Biochemist: How does an antibody grip a site where greasy leucines, isoleucines and methionines lie among acidic loops? It has to cover the hydrocarbon without stranding charged groups away from water. The target here is a nuclear transport factor 2 family protein from Streptomyces, and the binder is an antibody Fv.

Target sequence: MKHIEDILRLQALVSRFARAVDTRDHEALTTIFTPDVTMELGADIRIDGREKLAGMLRDDLMWATTMHSMANVLAEPEGDGATVHANVTAVHVSRAGTGEHFDLGARYTFTAVRTDGSWQLSRIAIEPVWRTGDDQGMHED

Starting Fv: VH: EVQLVQSGAEVKKPGSSVKVSCKASGYTFTDYYLHWVRQAPGQGLEWIGEIDPKKGKTKYNQKFKDRATLTVDKSTSTAYMELSSLRSEDTAVYYCARLFPFFDIEFLLVWGQGTLVTVSS VL: DIQMTQSPSSVSASVGDRVTITCKASQSVRTRLAWYQQKPGKSPKLLIYKHDVRRSGVPSRFSDSGSGTDFTLTISSLQPEDFATYFCQQGYSSPLTFGGGTKVEIK

Modelled complex:
Amino acid sequence: MKHIEDILRLQALVSRFARAVDTRDHEALTTIFTPDVTMELGADIRIDGREKLAGMLRDDLMWATTMHSMANVLAEPEGDGATVHANVTAVHVSRAGTGEHFDLGARYTFTAVRTDGSWQLSRIAIEPVWRTGDDQGMHED
Amino acid sequence: EVQLVQSGAEVKKPGSSVKVSCKASGYTFTDYYLHWVRQAPGQGLEWIGEIDPKKGKTKYNQKFKDRATLTVDKSTSTAYMELSSLRSEDTAVYYCARLFPFFDIEFLLVWGQGTLVTVSS
Amino acid sequence: DIQMTQSPSSVSASVGDRVTITCKASQSVRTRLAWYQQKPGKSPKLLIYKHDVRRSGVPSRFSDSGSGTDFTLTISSLQPEDFATYFCQQGYSSPLTFGGGTKVEIK
């Protein structure tokens, strides 16, 4: 009963993360993250701290919008900790209004902790796998 | 371990061409853009251009558009930068670098060791 | 093209000093600015961008601030390994452009 409930809550947690990123919802992100949350981009880039991470994910997007699709979500709760795996496709829509987009495929590994009955993300590890479309991040303007 | 290993130093005369190689290892070559940047002695860095190894699509700094050619050989995981009509101000260390395109942010994370090209008469 | 103006061009400092380097863009680059460290004879090494997004292994004594056109890299307590040349780079618009560099030298 609690194991199945934890799985459902953890699946909802990563869905809320994706929605908060795509809608640039800073308040939702600060609710989802522990104070000491980390994000790792491959082996080489690390962001530490809830305020820094939530601020970065809200600010200065080059794209008109994004859409992060969480697939093959595997939630593995164990006590007050959990690991959640997901295959993520992130679509980045051009500001030019032409329907052009740039897509990134990655494997995400989340670590979550439960405090007072609520799950929060304490770690997000992102391993890029593939990309396609026009790379507009550093582009012609 | 991700590595970019470049060809050795070259001495060239004005008006000639140079072709610098950059061999990649430790990752899937076609999944990451490669950039070329140069640094004249005692000077800052100057972006030459980029290439998508998967499609061969290139973009050049307008300053180099007529003289620079970026190519790849997928079978050897090697990128090339050719600069023609060399002048003395082209004397520089030439770097290849791998992009890290994540969260709409493109930064040069992995750099080759650099190739000194000296243009002298 | 976006010009990046970096100052000072050099600074002499002692171990333990606080060092501040500034970078000014000719037009807004939002928050898309990176800082690189380069030691003599070596390739540039990415340090930090976008308010403390760090390459793994970069010490907390390095921090950055600013947005739009005015940016600052701070080394809060200079260590022997920090004597190097530092460059800013904007990643907002093609072509990529770099500051002219700041050489941090031992006094």
């Amino acid at each position: 009963m609690k194991h199945i409930e934890d799985i459902l809550r953890l699946q909802a947690l990563v869905s809320r993360f994706a929605r908060a990123v795509d809608t640039r919802d800073h308040e939702a992100l600060t609710t989802i993250f522990t104070p000491d949350v980390t994000m790792e981009l491959g082996a080489d880039i690390r962001i530490d701290g809830r305020e820094k991470l939530a601020g970065m994910l809200r600010d200065d997007l080059m794209w008109a919008t994004t859409m992060h699709s969480m697939a093959n979500v595997l939630a593995e709760p164990e006590g007050d900790g959990a690991t959640v795996h997901a295959n993520v496709t992130a679509v980045h829509v051009s500001r030019a209004g032409t329907g052009e987009h740039f897509d990134l495929g990655a494997r995400y590994t989340f670590t979550a902790v439960r405090t007072d009955g609520s799950w929060q993300l304490s770690r997000i590890a992102i391993e890029p796998v593939w990309r396609t479309g026009d790379d507009q991040g550093m582009h012609e303007d | 371990e991700v590595q970019l290993v470049q060809s050795g130093a070259e001495v060239k005369k004005p008006g000639s061409s140079v072709k610098v190689s950059c061999k990649a290892s430790g990752y899937t070559f076609t999944d990451y853009y490669l950039h070329w940047v140069r640094q004249a002695p005692g000077q800052g860095l100057e972006w030459i251009g980029e290439i998508d190894p998967k499609k061969g699509k290139t973009k050049y700094n307008q300053k180099f558009k007529d003289r620079a050619t970026l190519t790849v050989d997928k079978s050897t995981s090697t990128a090339y930068m050719e600069l023609s009509s060399l002048r003395s101000e082209d004397t520089a260390v030439y770097y290849c670098a791998r992009l890290f395109p994540f969260f709409d942010i493109e930064f040069l994370l992995v750099w080759g060791q650099g190739t000194l090209v000296t243009v002298s008469s | 093209d976006i010009q990046m103006t970096q100052s000072p061009s050099s600074v002499s400092a002692s171990v333990g000093d606080r060092v501040t380097i500034t970078c000014k863009a000719s037009q807004s680059v939002r928050t898309r600015l990176a800082w690189y460290q380069q030691k003599p004879g070596k390739s540039p090494k990415l340090l930090i961008y976008k308010h403390d997004v760090r390459r793994s292994g970069v010490p907390s004594r390095f921090s950055d601030s600013g947005s739009g056109t005015d940016f600052t890299l701070t080394i809060s307590s200079l260590q022997p390994e920090d004597f190097a040349t530092y460059f800013c780079q904007q990643g907002y618009s093609s072509p990529l452009t770099f500051g002219g560099g700041t050489k941090v030298e031992i006094k």

Structural biologist: The structures, and every verdict on whether a mutation helps, harms or leaves binding alone, are computed rather than measured. Numbering runs sequentially along each chain, and each mutant is compared with the template, meaning the best design so far.

Biochemist: Does light-chain serine 93 to arginine make a stronger binder or a weaker one?

Structural biologist: Neither; predicted binding is equivalent, so the template stays. In CDR-L3, serine only grazes target His139. Arginine reaches along target Met138 to Asp141, but forms no steady salt bridge with the acids there.

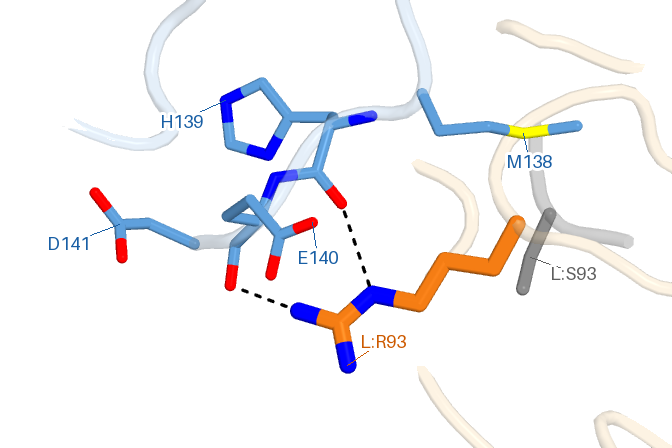
Light-chain serine 93 to arginine, with the old side chain gray, the new one orange and target Met138 to Asp141 blue. Dashes in these pictures mark polar contacts in a single prediction; the description keeps to bonds found in a majority of the models.

Biochemist: Where does heavy-chain histidine 35 to isoleucine rank?

Structural biologist: Below the template in predicted binding, so histidine stays. This CDR-H1 residue has no consistent target contact, and the mutant cannot be placed reliably. Histidine may support the binding loops, but the contacts don't explain the loss.

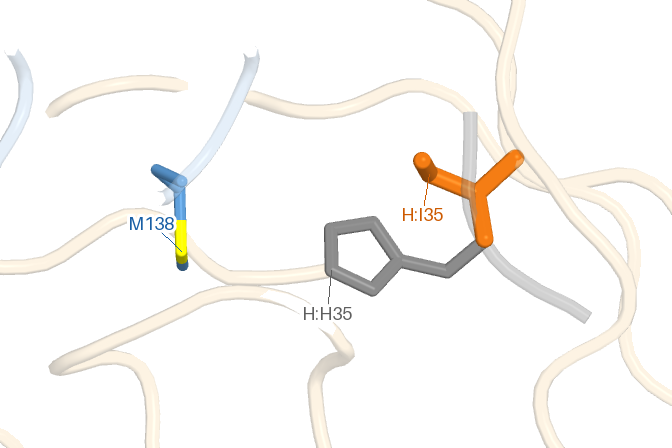
Heavy-chain histidine 35 to isoleucine, shown with target Met138.

Biochemist: Should I expect heavy-chain aspartate 104 to tyrosine to boost binding?

Structural biologist: No, expect no change. The aspartate, in CDR-H3, just brushes target Met62, whereas tyrosine rests against Met62 and Trp63. Elsewhere, light-chain Ser94 stops packing against target His139. The extra aromatic surface brings no net predicted benefit and isn't kept.

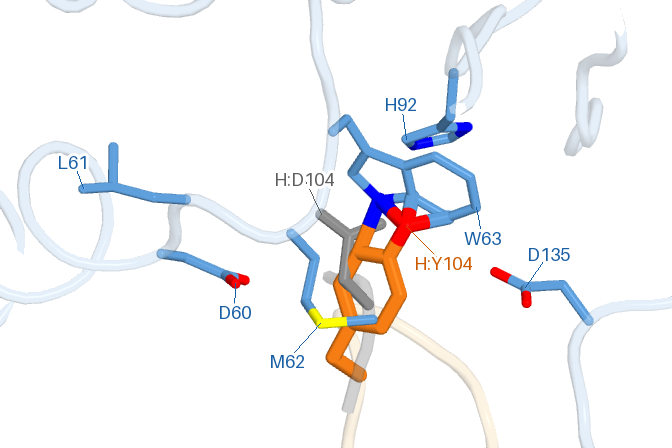
Heavy-chain aspartate 104 to tyrosine, with target Met62, Trp63 and their neighbours.

Biochemist: Can the light-chain serine 94 to threonine mutant out-bind the template?

Structural biologist: No, the prediction is a tie, and serine stays. This CDR-L3 serine lies against target His139, and their backbones share a hydrogen bond. Threonine only skims that loop, but heavy-chain Tyr33 gains a hydrogen bond to the backbone of target Asp134, which may compensate.

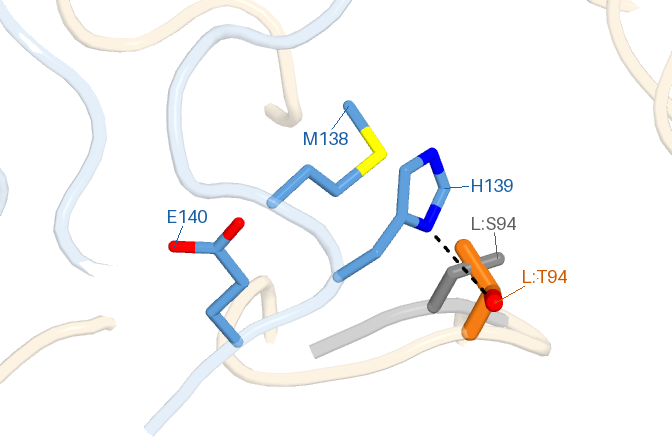
Light-chain serine 94 to threonine, beside target Met138, His139 and Glu140.

Biochemist: Take heavy-chain phenylalanine 100 to leucine together with light-chain arginine 55 to glutamate. Stronger or weaker?

Structural biologist: Weaker, as modelled, so neither is kept. The CDR-H3 phenylalanine makes only glancing contact with target Leu41, as does the CDR-L2 arginine with target Asp44 and Ile45. Glutamate might repel that aspartate, but the mutant has no trustworthy bound structure, and the blame can't be assigned to either mutation.

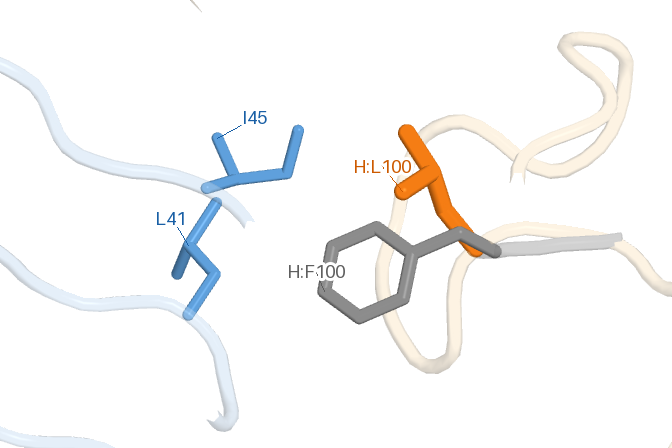
Heavy-chain phenylalanine 100 to leucine, with target Leu41 and Ile45.

Biochemist: How does heavy-chain aspartate 104 to asparagine rank?

Structural biologist: Above the template in predicted binding, and it becomes the new template. Where aspartate hardly reaches target Met62, asparagine hydrogen-bonds to the backbone of target Asp59, Asp60 and Met62 and nestles against Leu61. Heavy-chain Phe107 also gains contact with target Ile45.

An amide can donate hydrogen bonds to backbone carbonyls, which a carboxylate cannot. Tyrosine also removes the negative charge and merely ties, so I infer that the compact amide's fit matters beyond its neutrality.

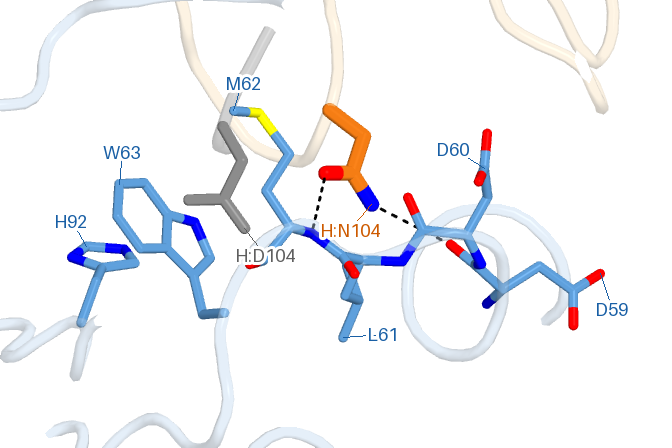
Heavy-chain aspartate 104 to asparagine, with target Asp59 to Trp63 and His92.

Biochemist: Is light-chain arginine 55 to tyrosine likely to improve binding?

Structural biologist: No, expect a steep decline, so arginine stays. Its contact with target Asp44 and Ile45 is marginal, yet the tyrosine mutant has no dependable placement. Both mutants lacking this arginine fare badly, perhaps because its charge or its support of the loop matters. The contacts leave that open.

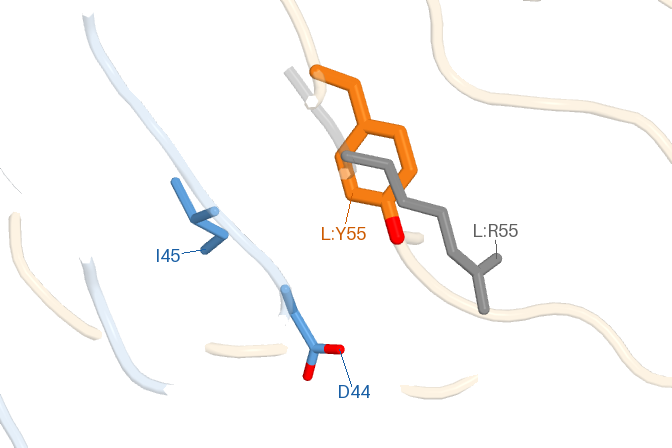
Light-chain arginine 55 to tyrosine, near target Asp44 and Ile45.

Biochemist: Can heavy-chain phenylalanine 103 to serine beat the template?

Structural biologist: No, it is predicted to fall short and isn't kept. This CDR-H3 ring sits among target Met39, Leu41, Met56, Leu57, His68 and Ile126. Serine instead lies against target Trp63 and His92, and heavy-chain Phe107 loses target Ile45. In this template, a small hydroxyl apparently cannot replace the ring's largely hydrophobic contacts.

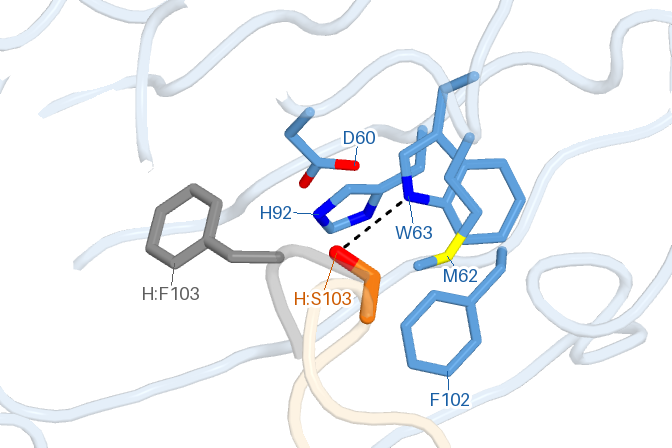
Heavy-chain phenylalanine 103 to serine, with the old binder laid onto the new pose near target Trp63 and His92.

Biochemist: Is the heavy-chain proline 101 to phenylalanine mutant stronger or weaker?

Structural biologist: Much stronger in the prediction, and it becomes the template. Proline, in CDR-H3, rests on target Gln136. Phenylalanine presses against target Trp63, Phe102 and Met138, while its backbone hydrogen-bonds to target Arg131. Heavy-chain Asn104 also gains a hydrogen bond to the backbone of target Met56. A large ring plausibly suits these aromatic and sulfur-containing neighbours, and removing proline's constraint may help the loop settle.

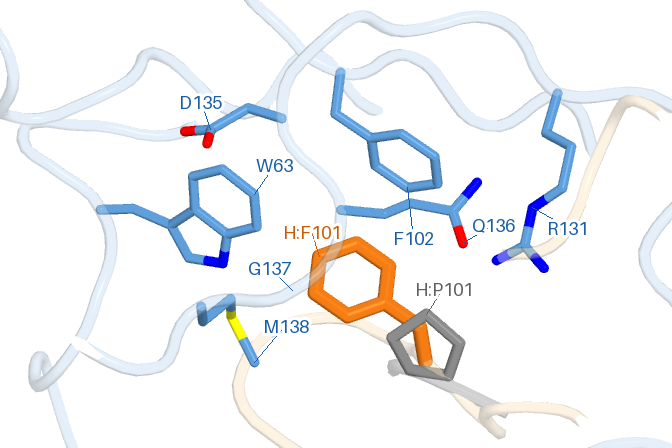
Heavy-chain proline 101 to phenylalanine, with target Trp63, Phe102, Arg131, Gln136 and Met138.

Biochemist: Where would you place light-chain arginine 54 to glutamate?

Structural biologist: Below the template in computed binding, so arginine stays. Either residue at this CDR-L2 position keeps the main-chain hydrogen bond with target Arg46. However, light-chain Thr31 and Lys50 lose their polar links to target Asp59, and light-chain Ser56 loses its bond to target Ala43. Light-chain Arg32 gains a salt bridge with target Asp60, apparently too little to offset what looks like an indirect cost.

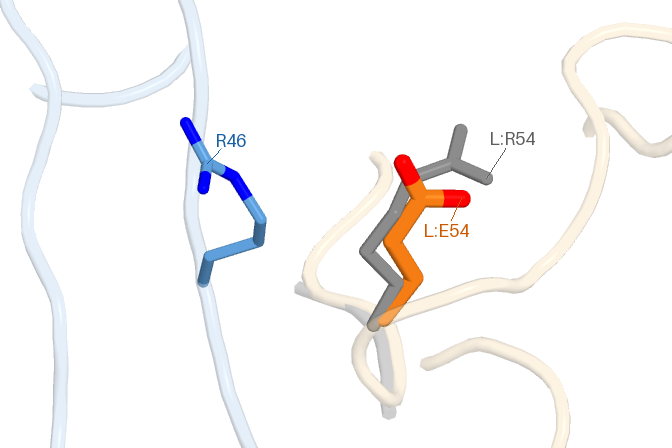
Light-chain arginine 54 to glutamate, beside target Arg46.

Biochemist: Should I expect a boost from heavy-chain glutamate 106 to serine plus light-chain histidine 51 to tyrosine?

Structural biologist: Yes, a boost is predicted, and both enter the template. The CDR-H3 glutamate hydrogen-bonds to target His139 and the backbone of Met138, while serine makes no lasting contact. In CDR-L2, histidine covers target Gly55 and Met56. Tyrosine keeps those, extends to target Lys52 and Asp59, and hydrogen-bonds to that aspartate, which loses its salt bridge with light-chain Lys50.

The longer ring may cover the helix better, and shedding an acid may suit this acidic site. The mutations arrive together, so neither can take the credit.

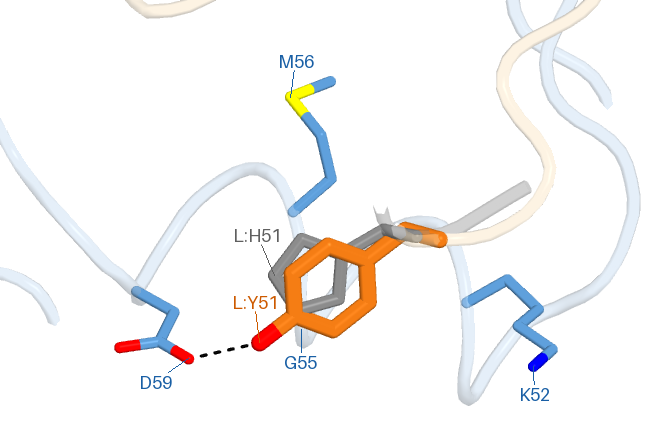
Light-chain histidine 51 to tyrosine, with target Lys52, Gly55, Met56 and Asp59.

Biochemist: In this background, can heavy-chain phenylalanine 103 to serine out-bind the template?

Structural biologist: No, it ties in the prediction, and phenylalanine stays. The ring now contacts target Val21, Leu57, Leu61, Thr66 and His68. Serine gives those up but preserves the backbone hydrogen bond to target Trp63. The lost packing doesn't explain a tie. Perhaps heavy-chain Phe101 now shares the anchoring, though other residues have changed too. A mutation's cost evidently depends on its background.

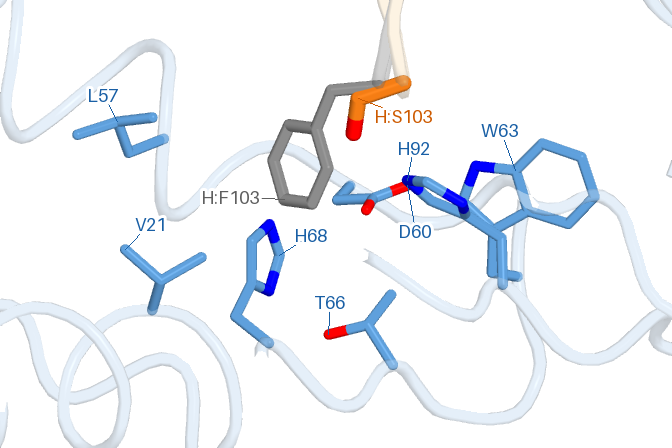
Heavy-chain phenylalanine 103 to serine, with target Val21, Leu57, Trp63, Thr66 and His68.

Biochemist: Does light-chain aspartate 52 to tyrosine strengthen binding or weaken it?

Structural biologist: It greatly weakens modelled binding, so aspartate stays. This CDR-L2 acid forms a salt bridge with target Lys52. Tyrosine trades that for packing against target Lys52 and Met56, while light-chain Tyr51 loses its packing with target Gly55 and Met56 and its hydrogen bond to Asp59. The likely cost is a broken charge pair together with adjacent rings competing for the same surface.

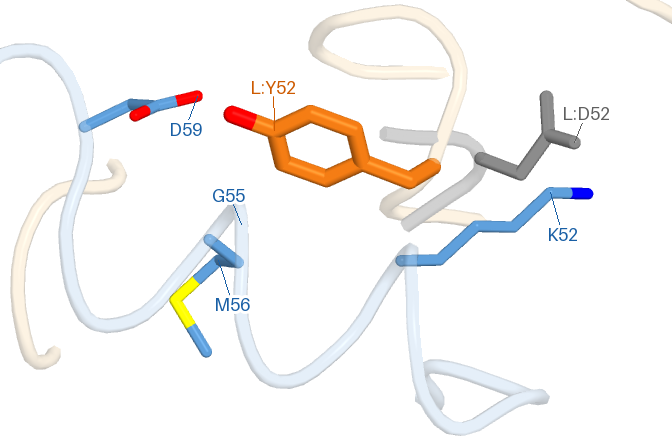
Light-chain aspartate 52 to tyrosine, with target Lys52, Gly55, Met56 and Asp59.

Biochemist: How should heavy-chain phenylalanine 107 to tyrosine be ranked?

Structural biologist: Far below the template in predicted binding, and it isn't kept. Either ring at this CDR-H3 position leans on target Ile45. With tyrosine, though, heavy-chain Leu109 loses that isoleucine, light-chain Arg32 loses its salt bridge with target Asp60, and light-chain Tyr92 comes off target Glu140. I suspect the added hydroxyl fits this nonpolar spot poorly and shifts the interface.

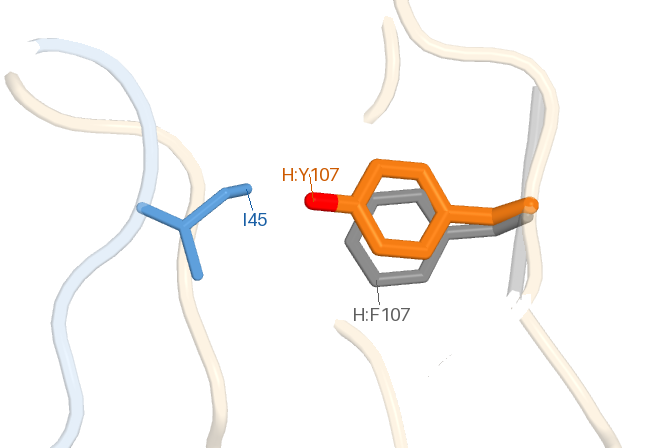
Heavy-chain phenylalanine 107 to tyrosine, beside target Ile45.

Biochemist: Which design comes out best overall?

Structural biologist: The one combining heavy-chain proline 101 to phenylalanine, aspartate 104 to asparagine and glutamate 106 to serine with light-chain histidine 51 to tyrosine. It is predicted to bind far better than the starting Fv, with a confidently modelled interface.

Final Fv: VH: EVQLVQSGAEVKKPGSSVKVSCKASGYTFTDYYLHWVRQAPGQGLEWIGEIDPKKGKTKYNQKFKDRATLTVDKSTSTAYMELSSLRSEDTAVYYCARLFFFFNISFLLVWGQGTLVTVSS VL: DIQMTQSPSSVSASVGDRVTITCKASQSVRTRLAWYQQKPGKSPKLLIYKYDVRRSGVPSRFSDSGSGTDFTLTISSLQPEDFATYFCQQGYSSPLTFGGGTKVEIK

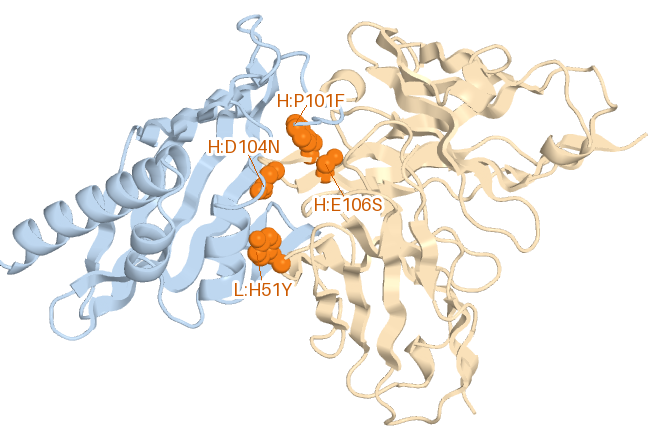
The whole final complex, with the target pale blue, the binder pale orange and the side chains that differ from the start as orange spheres.

Biochemist: So what does this target want from a binder?

Structural biologist: The predictions favor an aromatic CDR-H3. Heavy-chain Phe101 meets target Trp63 and Phe102, and heavy-chain Phe107 covers target Ile45. Heavy-chain Phe102, never varied, lies against target Leu41, Leu104 and Ile126. Heavy-chain Phe103 packs broadly, though serine matches it in the final background. At heavy-chain position 104, they favor a small neutral amide that bonds to the target's backbone.

Around that core, they favor light-chain Tyr51 together with heavy-chain Ser106, and light-chain Asp52 paired with target Lys52. Light-chain Arg30 and Arg32 meet the target's Asp60 and Asp141, while CDR-L2 bonds backbone to backbone with target Asp44 and Arg46.

They argue against tyrosine at heavy-chain 107 or light-chain 52, glutamate at light-chain 54, and assuming that residues with little target contact, such as heavy-chain His35 and light-chain Arg55, are free to change.